# Mutational analysis of a minibinder against an Actinomadura DUF4232 protein

The target was a DUF4232 domain-containing protein from Actinomadura.

Target sequence: MLSASLTSSYAVETNRYVTLVLTNTSETSCTVRGWSGLQLVNAAGLVDTDVIRHGTPRTVALPSGGHAYERLYWTSELAADEAVPCQPTANALKVVPPGQTRQLEAPWSHGPVCRHGEISLTPLSASPTGG

Starting binder sequence: MELRPVARIPLTPEAADEVIAVIRERIPLRLTPAVRERLRRIVEREYRLALADRSDPQPINATISPEPDGRPAFALYAIRDPETGEAEIEIYRL

A model of the two together, with the target as the first chain:
Amino acid sequence: MLSASLTSSYAVETNRYVTLVLTNTSETSCTVRGWSGLQLVNAAGLVDTDVIRHGTPRTVALPSGGHAYERLYWTSELAADEAVPCQPTANALKVVPPGQTRQLEAPWSHGPVCRHGEISLTPLSASPTGG
Amino acid sequence: MELRPVARIPLTPEAADEVIAVIRERIPLRLTPAVRERLRRIVEREYRLALADRSDPQPINATISPEPDGRPAFALYAIRDPETGEAEIEIYRL
């Protein structure tokens, strides 16, 4: 059984960054490899989300209580067809770990994701600084 | 309500045109030029990733609103057929 959480975000100019942490909350070990599926949501329902995978996947071993880390980044720059705010603001992120169908959820307090919810992500890594 | 794909389109160099055509044919919505360009960009990106990652494709999702302040009406999923190994785009109406 996995749980999902997000770190505090930081910004460099228009770029925003946060780390997704998957935690093995079960007593059995498992592995994950690749990228999570992501869907922004708020109280009204789905918010446009477009997941862009970067990097090369690698297998991460997750012993009981272990963590895997996935860096997310996006921009506050508007697409040509966007106004301010660039989309409805999400309040949660649905997360599907690679190779799984179970949907996890983490609170989203990082504001609207411009370019129609375009979120870049690196593959899951054993290191919190990414792979 | 049970979600079923509207279509499954093989990821080929022509896949973006096919995805746009299927949506226009089977879903009674107007696609603006901006949304068509977003669909093309997404499908062409996934085509290139499928070419690069032949051994372990990972599913992706994109949820797309056809109206600037609307909610998503489509979802695209990139998958790989477990029997043939063929990379495909599934289209869902939300």

No binder described here was made or assayed; all structures and binding effects are predictions.

## 1. Mutant P59I

The predicted effect of P59I on binding was neutral. In the binder loop preceding strand 2, P59 had only grazed target R53, whereas I59 hydrogen-bonded to it through the backbone. Binder A34, however, lost its packing against target D81, perhaps offsetting the gain. The starting design remained the incumbent.

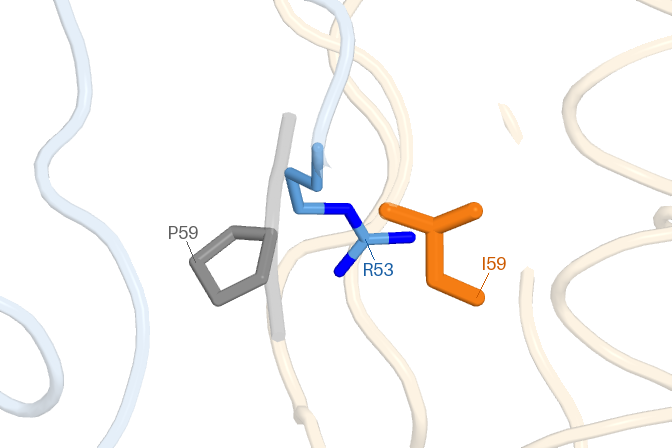
P59I beside target R53, with the old side chain in gray, the new one in orange and the target residue in blue. Here and below, any dashes link polar atoms that lie close in one sampled model; the description keeps to bonds found in a majority of the models.

## 2. Mutant I42V/N61D/L94A

For the I42V/N61D/L94A mutant, predicted affinity declined sharply, and no reliable complex emerged. Binder I42 had packed against target D50, terminal L94 had brushed target L46, and N61 in strand 2 had hydrogen-bonded to the backbones of target L38 and V51. Aspartate lacks asparagine's side-chain hydrogen-bond donor, one possible cause of the decline.

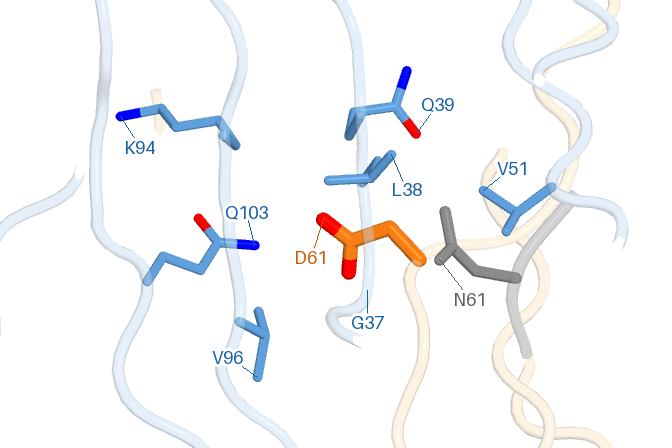
N61D near target L38, Q39 and V51.

## 3. Mutant R45M/I60Q/N61M

Introduced together, R45M, I60Q and N61M greatly impaired modelled binding. In helix 2, binder M45 still packed against target I52 but could not reproduce arginine's salt bridge to target D50. Binder Q60 exchanged packing on target R53 for a hydrogen bond to target Q39, while M61 lost the bonds to target L38 and V51. These polar losses probably outweighed the gain.

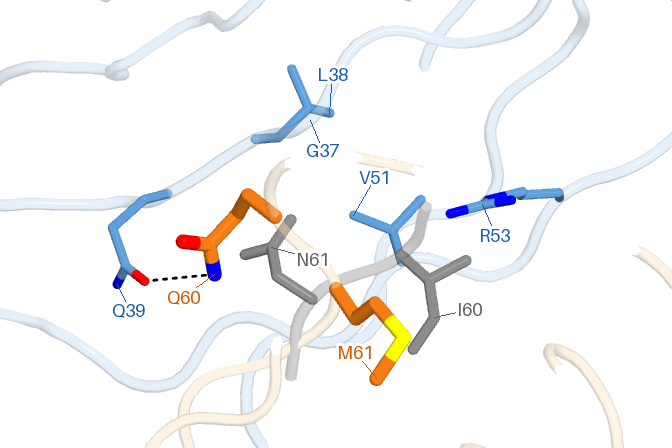
N61M and I60Q near target L38, Q39, V51 and R53.

## 4. Mutant D53E/A62L/P72I

The computed effect of D53E, A62L and P72I was strongly detrimental, leaving the binder's placement uncertain. Binder D53 had made no persistent contact, but A62 lay against target D50 and P72 against target L46, V47 and D48. Larger side chains may have crowded these sites.

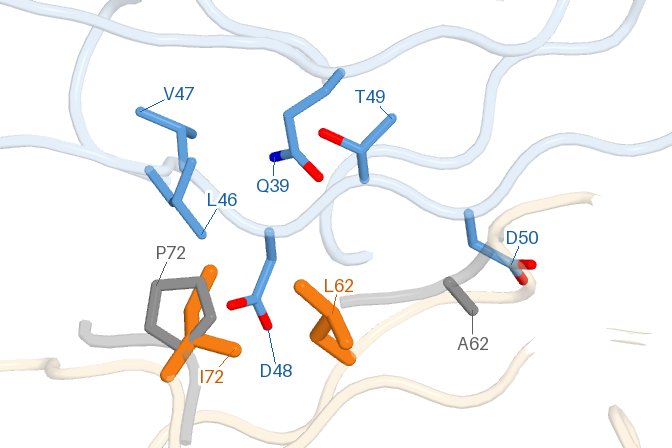
P72I and A62L overlaid on the incumbent's pose, near target L46 to D50.

## 5. Mutant S65D

For the S65D mutant, predicted affinity fell steeply, and the complex could not be modelled with confidence. Binder S65, just beyond strand 2, had hydrogen-bonded to target D48 through both backbone and side chain. Aspartate would set one carboxylate against another, making repulsion a likely explanation.

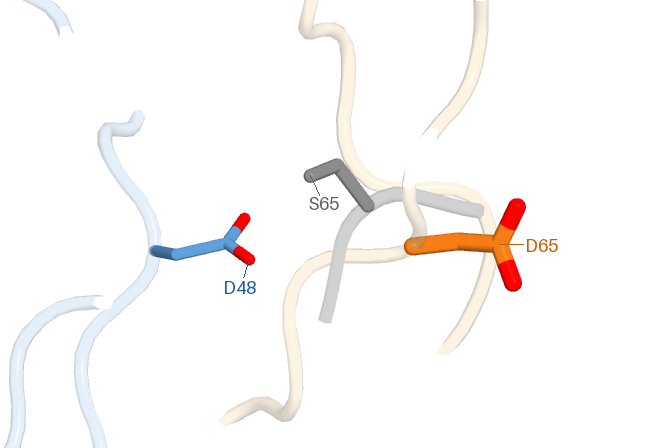
S65D overlaid on the incumbent's pose, beside target D48.

## 6. Mutant I60E/T63Y/S65K

When introduced into the incumbent, I60E, T63Y and S65K severely weakened predicted binding and yielded no dependable pose. The original residues had packed on target R53 (I60), bonded to target Q39 and T49 (T63), and bonded to target D48 (S65). Although glutamate and lysine complemented nearby target charges, any attraction was apparently insufficient, and tyrosine may have been too bulky.

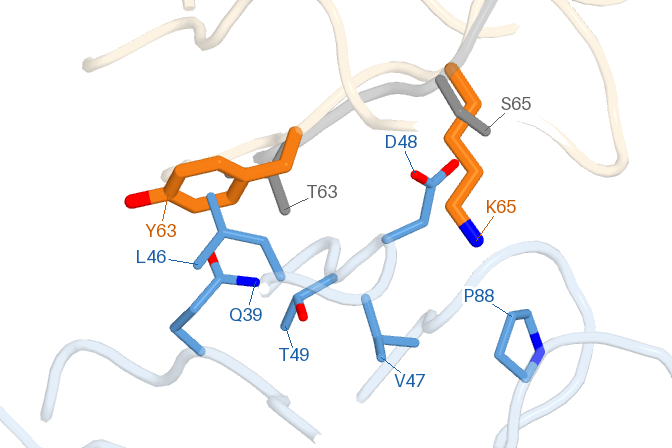
T63Y and S65K overlaid on the incumbent's pose, near target Q39, D48 and T49.

## 7. Mutant T63N

The effect of T63N on modelled binding was highly detrimental, with no trustworthy bound arrangement. Binder T63 had packed against and hydrogen-bonded to target Q39 while also bonding to the backbone of target T49. Since asparagine is polar too, the position seemed to depend on threonine's hydroxyl placement or its strand-favoring branched shape.

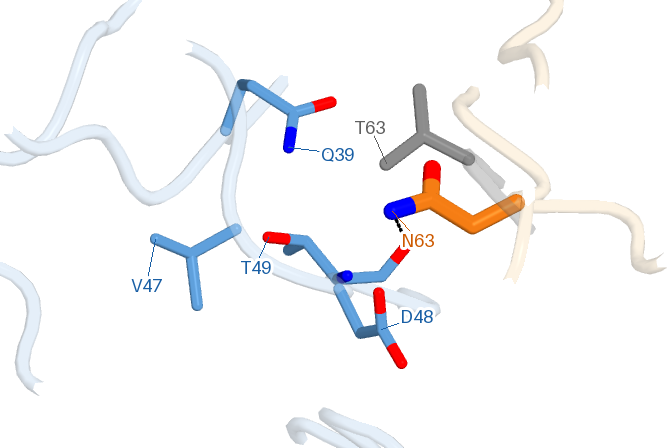
T63N near target Q39, V47, D48 and T49.

## 8. Mutant P28G

For the P28G mutant, predicted affinity improved, and it became the incumbent. Neither residue at this loop position after helix 1 contacted the target consistently, but binder R71 gained packing against target P88. Glycine's backbone freedom may have let the binder settle differently, although the contacts did not establish how.

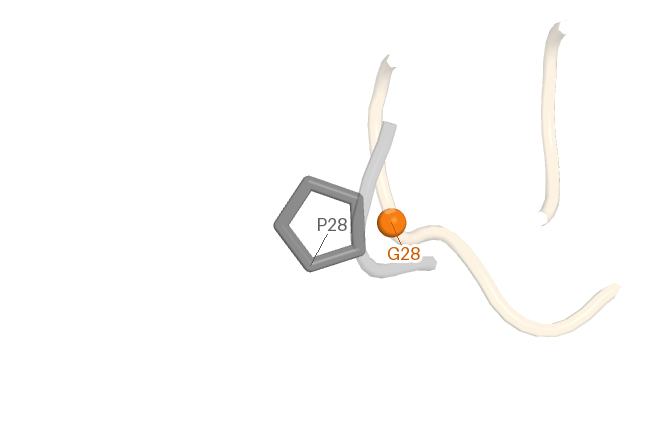
P28G, with no target residue near enough to be drawn.

## 9. Mutant I42N/T63Y/R71F

Added to the new incumbent, I42N, T63Y and R71F greatly impaired computed binding, and the binding mode was unresolved. Binder R71 had hydrogen-bonded to target N42 and the backbones of target G45 and L46, which a phenyl ring cannot do. Altered packing at target D50 and the recurring tyrosine beside target Q39 could also have contributed.

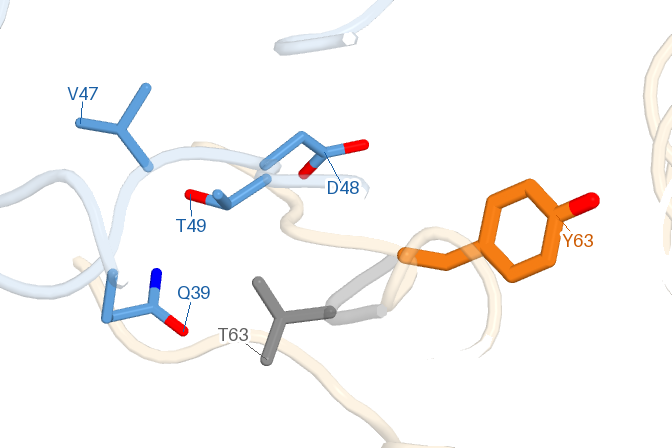
T63Y overlaid on the incumbent's pose, near target Q39 and T49.

## 10. Mutant A34Q/R38F/L94M

The predicted effect of A34Q, R38F and L94M was very unfavorable, and no convincing complex resulted. Binder A34 and L94 had packed against target D81 and L46, respectively, while R38 in helix 2 formed a salt bridge with target D48 and rested on target H116. Removing that positive charge was a plausible cause, though it was not isolated.

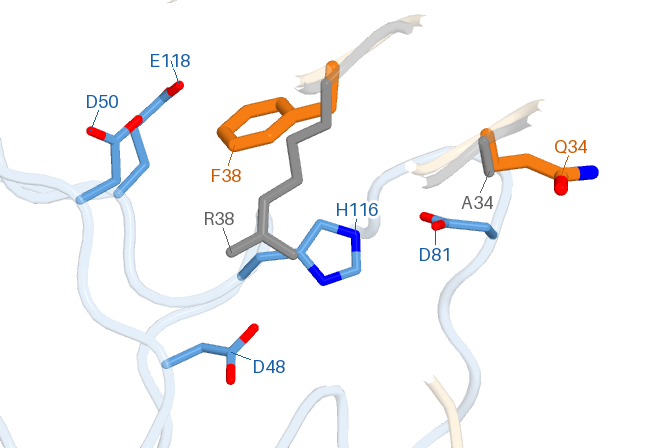
R38F and A34Q overlaid on the incumbent's pose, near target D48, D81 and H116.

## 11. Mutant R54A/P59I/Y77R

For the R54A/P59I/Y77R mutant, modelled affinity rose, and all three mutations were carried forward. None of the replaced residues had held a steady contact. Binder I59 now packed against target S36 and G37, A54 grazed target R53, and R77 in strand 3 stayed out of contact.

Meanwhile, binder R41 lost its salt bridge to target E118, and Q58 its contacts with target R53. Because P59I alone had been neutral in the starting design, any benefit from its packing probably depended on the other mutations present.

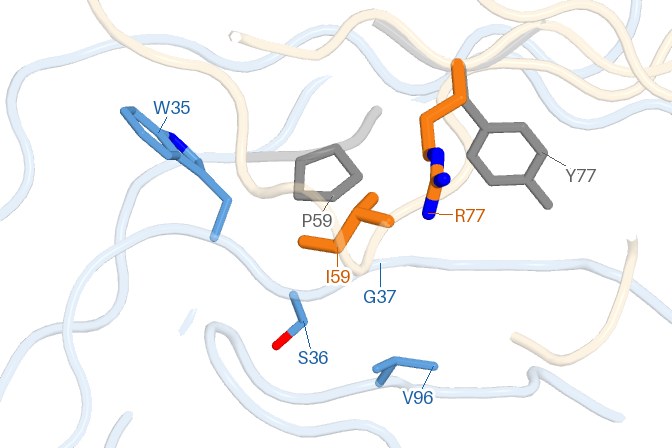
P59I and Y77R, with target W35, S36, G37 and V96.

## 12. Mutant Q58G/I59G/D69G

Introduced together, Q58G, I59G and D69G strengthened predicted binding and gave a new incumbent. The loop glycines made only light contacts: G58 near target W35 and V96 to P98, G59 with target G37, and G69 with target C86 to P88. The isoleucine's packing thus disappeared, and binder P68 replaced A34 against target D81. More adaptable loops, or removal of the D69 charge, may have helped.

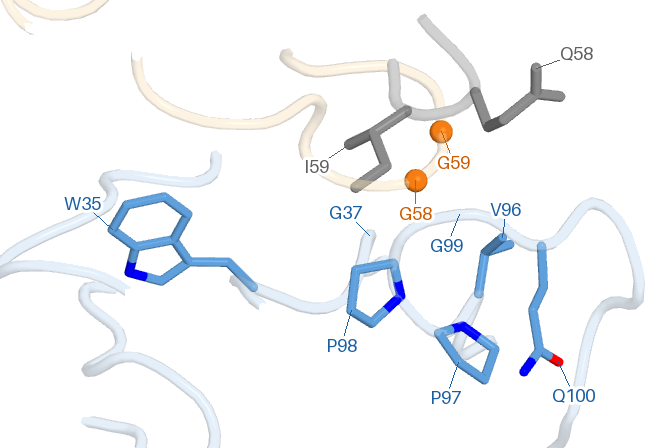
Q58G and I59G near target W35, G37 and V96 to Q100.

## 13. Mutant S55T

The computed effect of S55T on binding was neutral, so the incumbent was retained. The backbone hydrogen bond to target R53 passed from binder loop residue 55 to its neighbor A54, and T55 only brushed that arginine. Relocating the bond apparently made little difference.

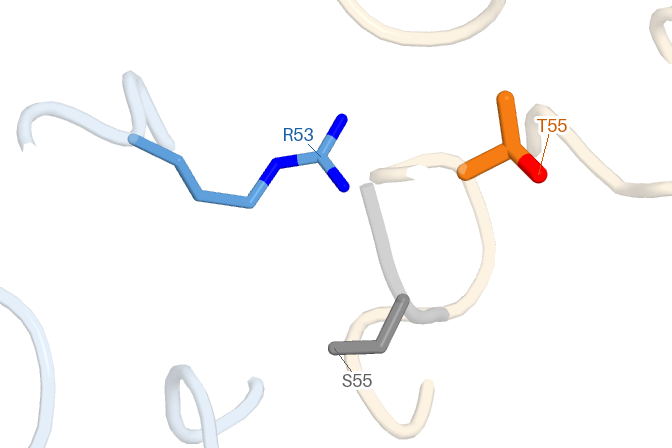
S55T beside target R53, with the incumbent overlaid on the mutant's pose.

## 14. Mutant R38M/A54S/G58N

For the R38M/A54S/G58N mutant, predicted affinity declined. Binder M38 kept its packing on target H116 but lost the hydrogen bond to it and the salt bridge to target D48. Binder S54 remained peripheral, A34 regained target D81, and N58 added packing and hydrogen bonds along target V96 to Q100. The lost arginine interactions, or reduced loop flexibility, may have outweighed these additions.

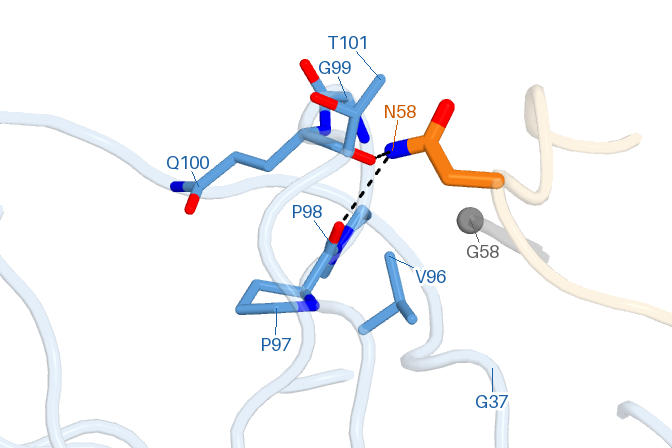
G58N near target G37 and V96 to T101.

## 15. Mutant E46R/P72A/L94M

In combination, E46R, P72A and L94M severely impaired modelled binding. Reversing the charge at helix position 46 replaced a salt bridge to target R53 with one to target D50, plus a bond to the target V51 backbone. Binder A72 gained a backbone bond to target L46 but ceased packing on target V47 and D48, while M94 preserved leucine's contact. Binder P68 also lost target D81, and R71 lost target N42 and A44, suggesting that their loop had shifted.

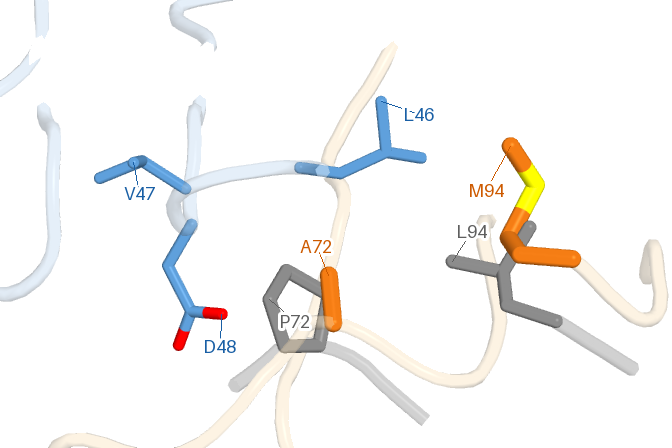
P72A and L94M near target L46, V47 and D48.

## 16. Mutant I27L/S55L/T63S

The effect of I27L, S55L and T63S on predicted binding was detrimental. Binder position 27, in helix 1, remained out of contact, and L55 lost the backbone bond to target R53. Binder S63 kept threonine's hydrogen bonds but, lacking its methyl group, no longer packed against target Q39. Either loss could have contributed.

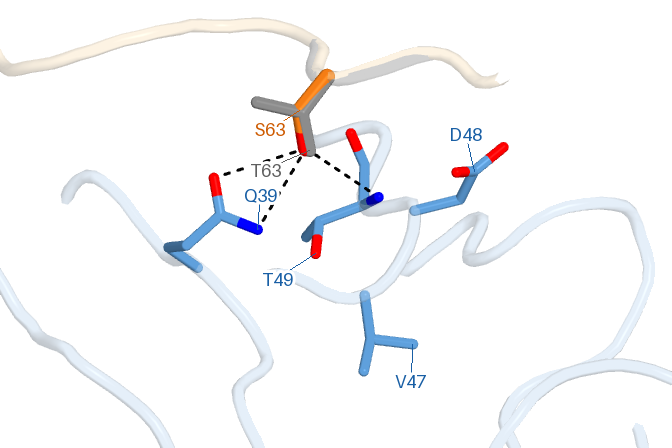
T63S near target Q39 and T49.

## 17. Mutant I42V/E46L/S65T

For the I42V/E46L/S65T mutant, computed affinity dropped sharply. The shorter binder V42 scarcely reached target D50, and uncharged binder L46 lost the salt bridge to target R53. Binder T65 added a side-chain bond to target D48, which S65 no longer made in the incumbent. However, binder P68 left target D81, and R71 lost bonds to target N42 and G45. The helix and loop losses probably dominated.

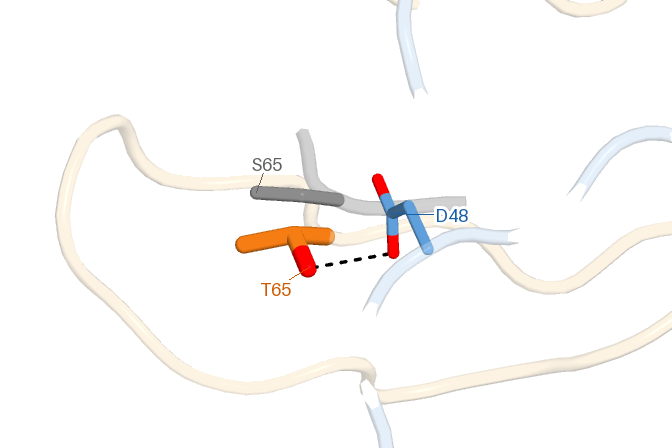
S65T beside target D48.

## The resulting design and the target's preferences

The best design was mutant 12, which differed from the start by P28G, R54A, Q58G, P59G, D69G and Y77R and was predicted to bind far better.

Final binder sequence: MELRPVARIPLTPEAADEVIAVIRERIGLRLTPAVRERLRRIVEREYRLALADASDPGGINATISPEPGGRPAFALRAIRDPETGEAEIEIYRL

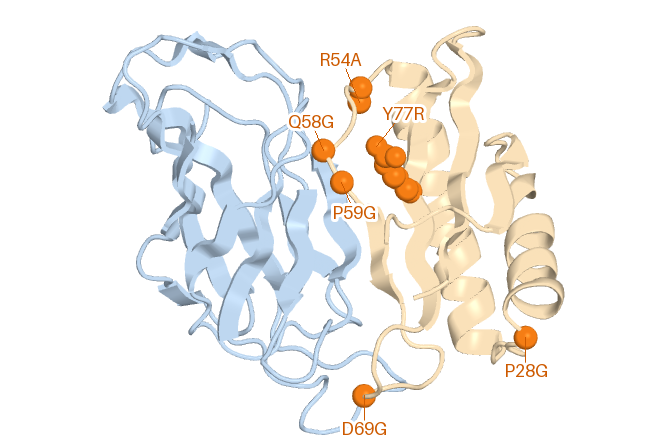
The final complex, with the target in pale blue, the binder in pale orange and side chains differing from the start as orange spheres.

The predictions favored a binder that matched both the charges and the backbone of target residues D48 to R53. On helix 2, this meant arginines at binder positions 38 and 45 facing target D48 and D50, glutamate at 46 facing target R53, and isoleucine at 42 reaching target D50. On strand 2, binder N61 and T63 paired with the backbones of target V51 and T49, with a small alanine between them. Threonine offered target Q39 both a hydroxyl and a methyl group. Beyond the strand, the models favored a small, neutral S65 beside target D48, R71 donating hydrogen bonds around target N42 to L46, and nonpolar packing by binder P68, P72 and L94.

The predictions disfavored aspartate at binder position 65 and asparagine at 63, each examined alone. Less certainly, because the mutations came in groups, they disfavored removing or reversing the helix's paired charges and placing bulky residues on strand 2. The gains came from mutants that left these core residues intact and mostly placed glycine or alanine in surrounding loops, suggesting that this target favors a closely matched polar core flanked by small, flexible residues.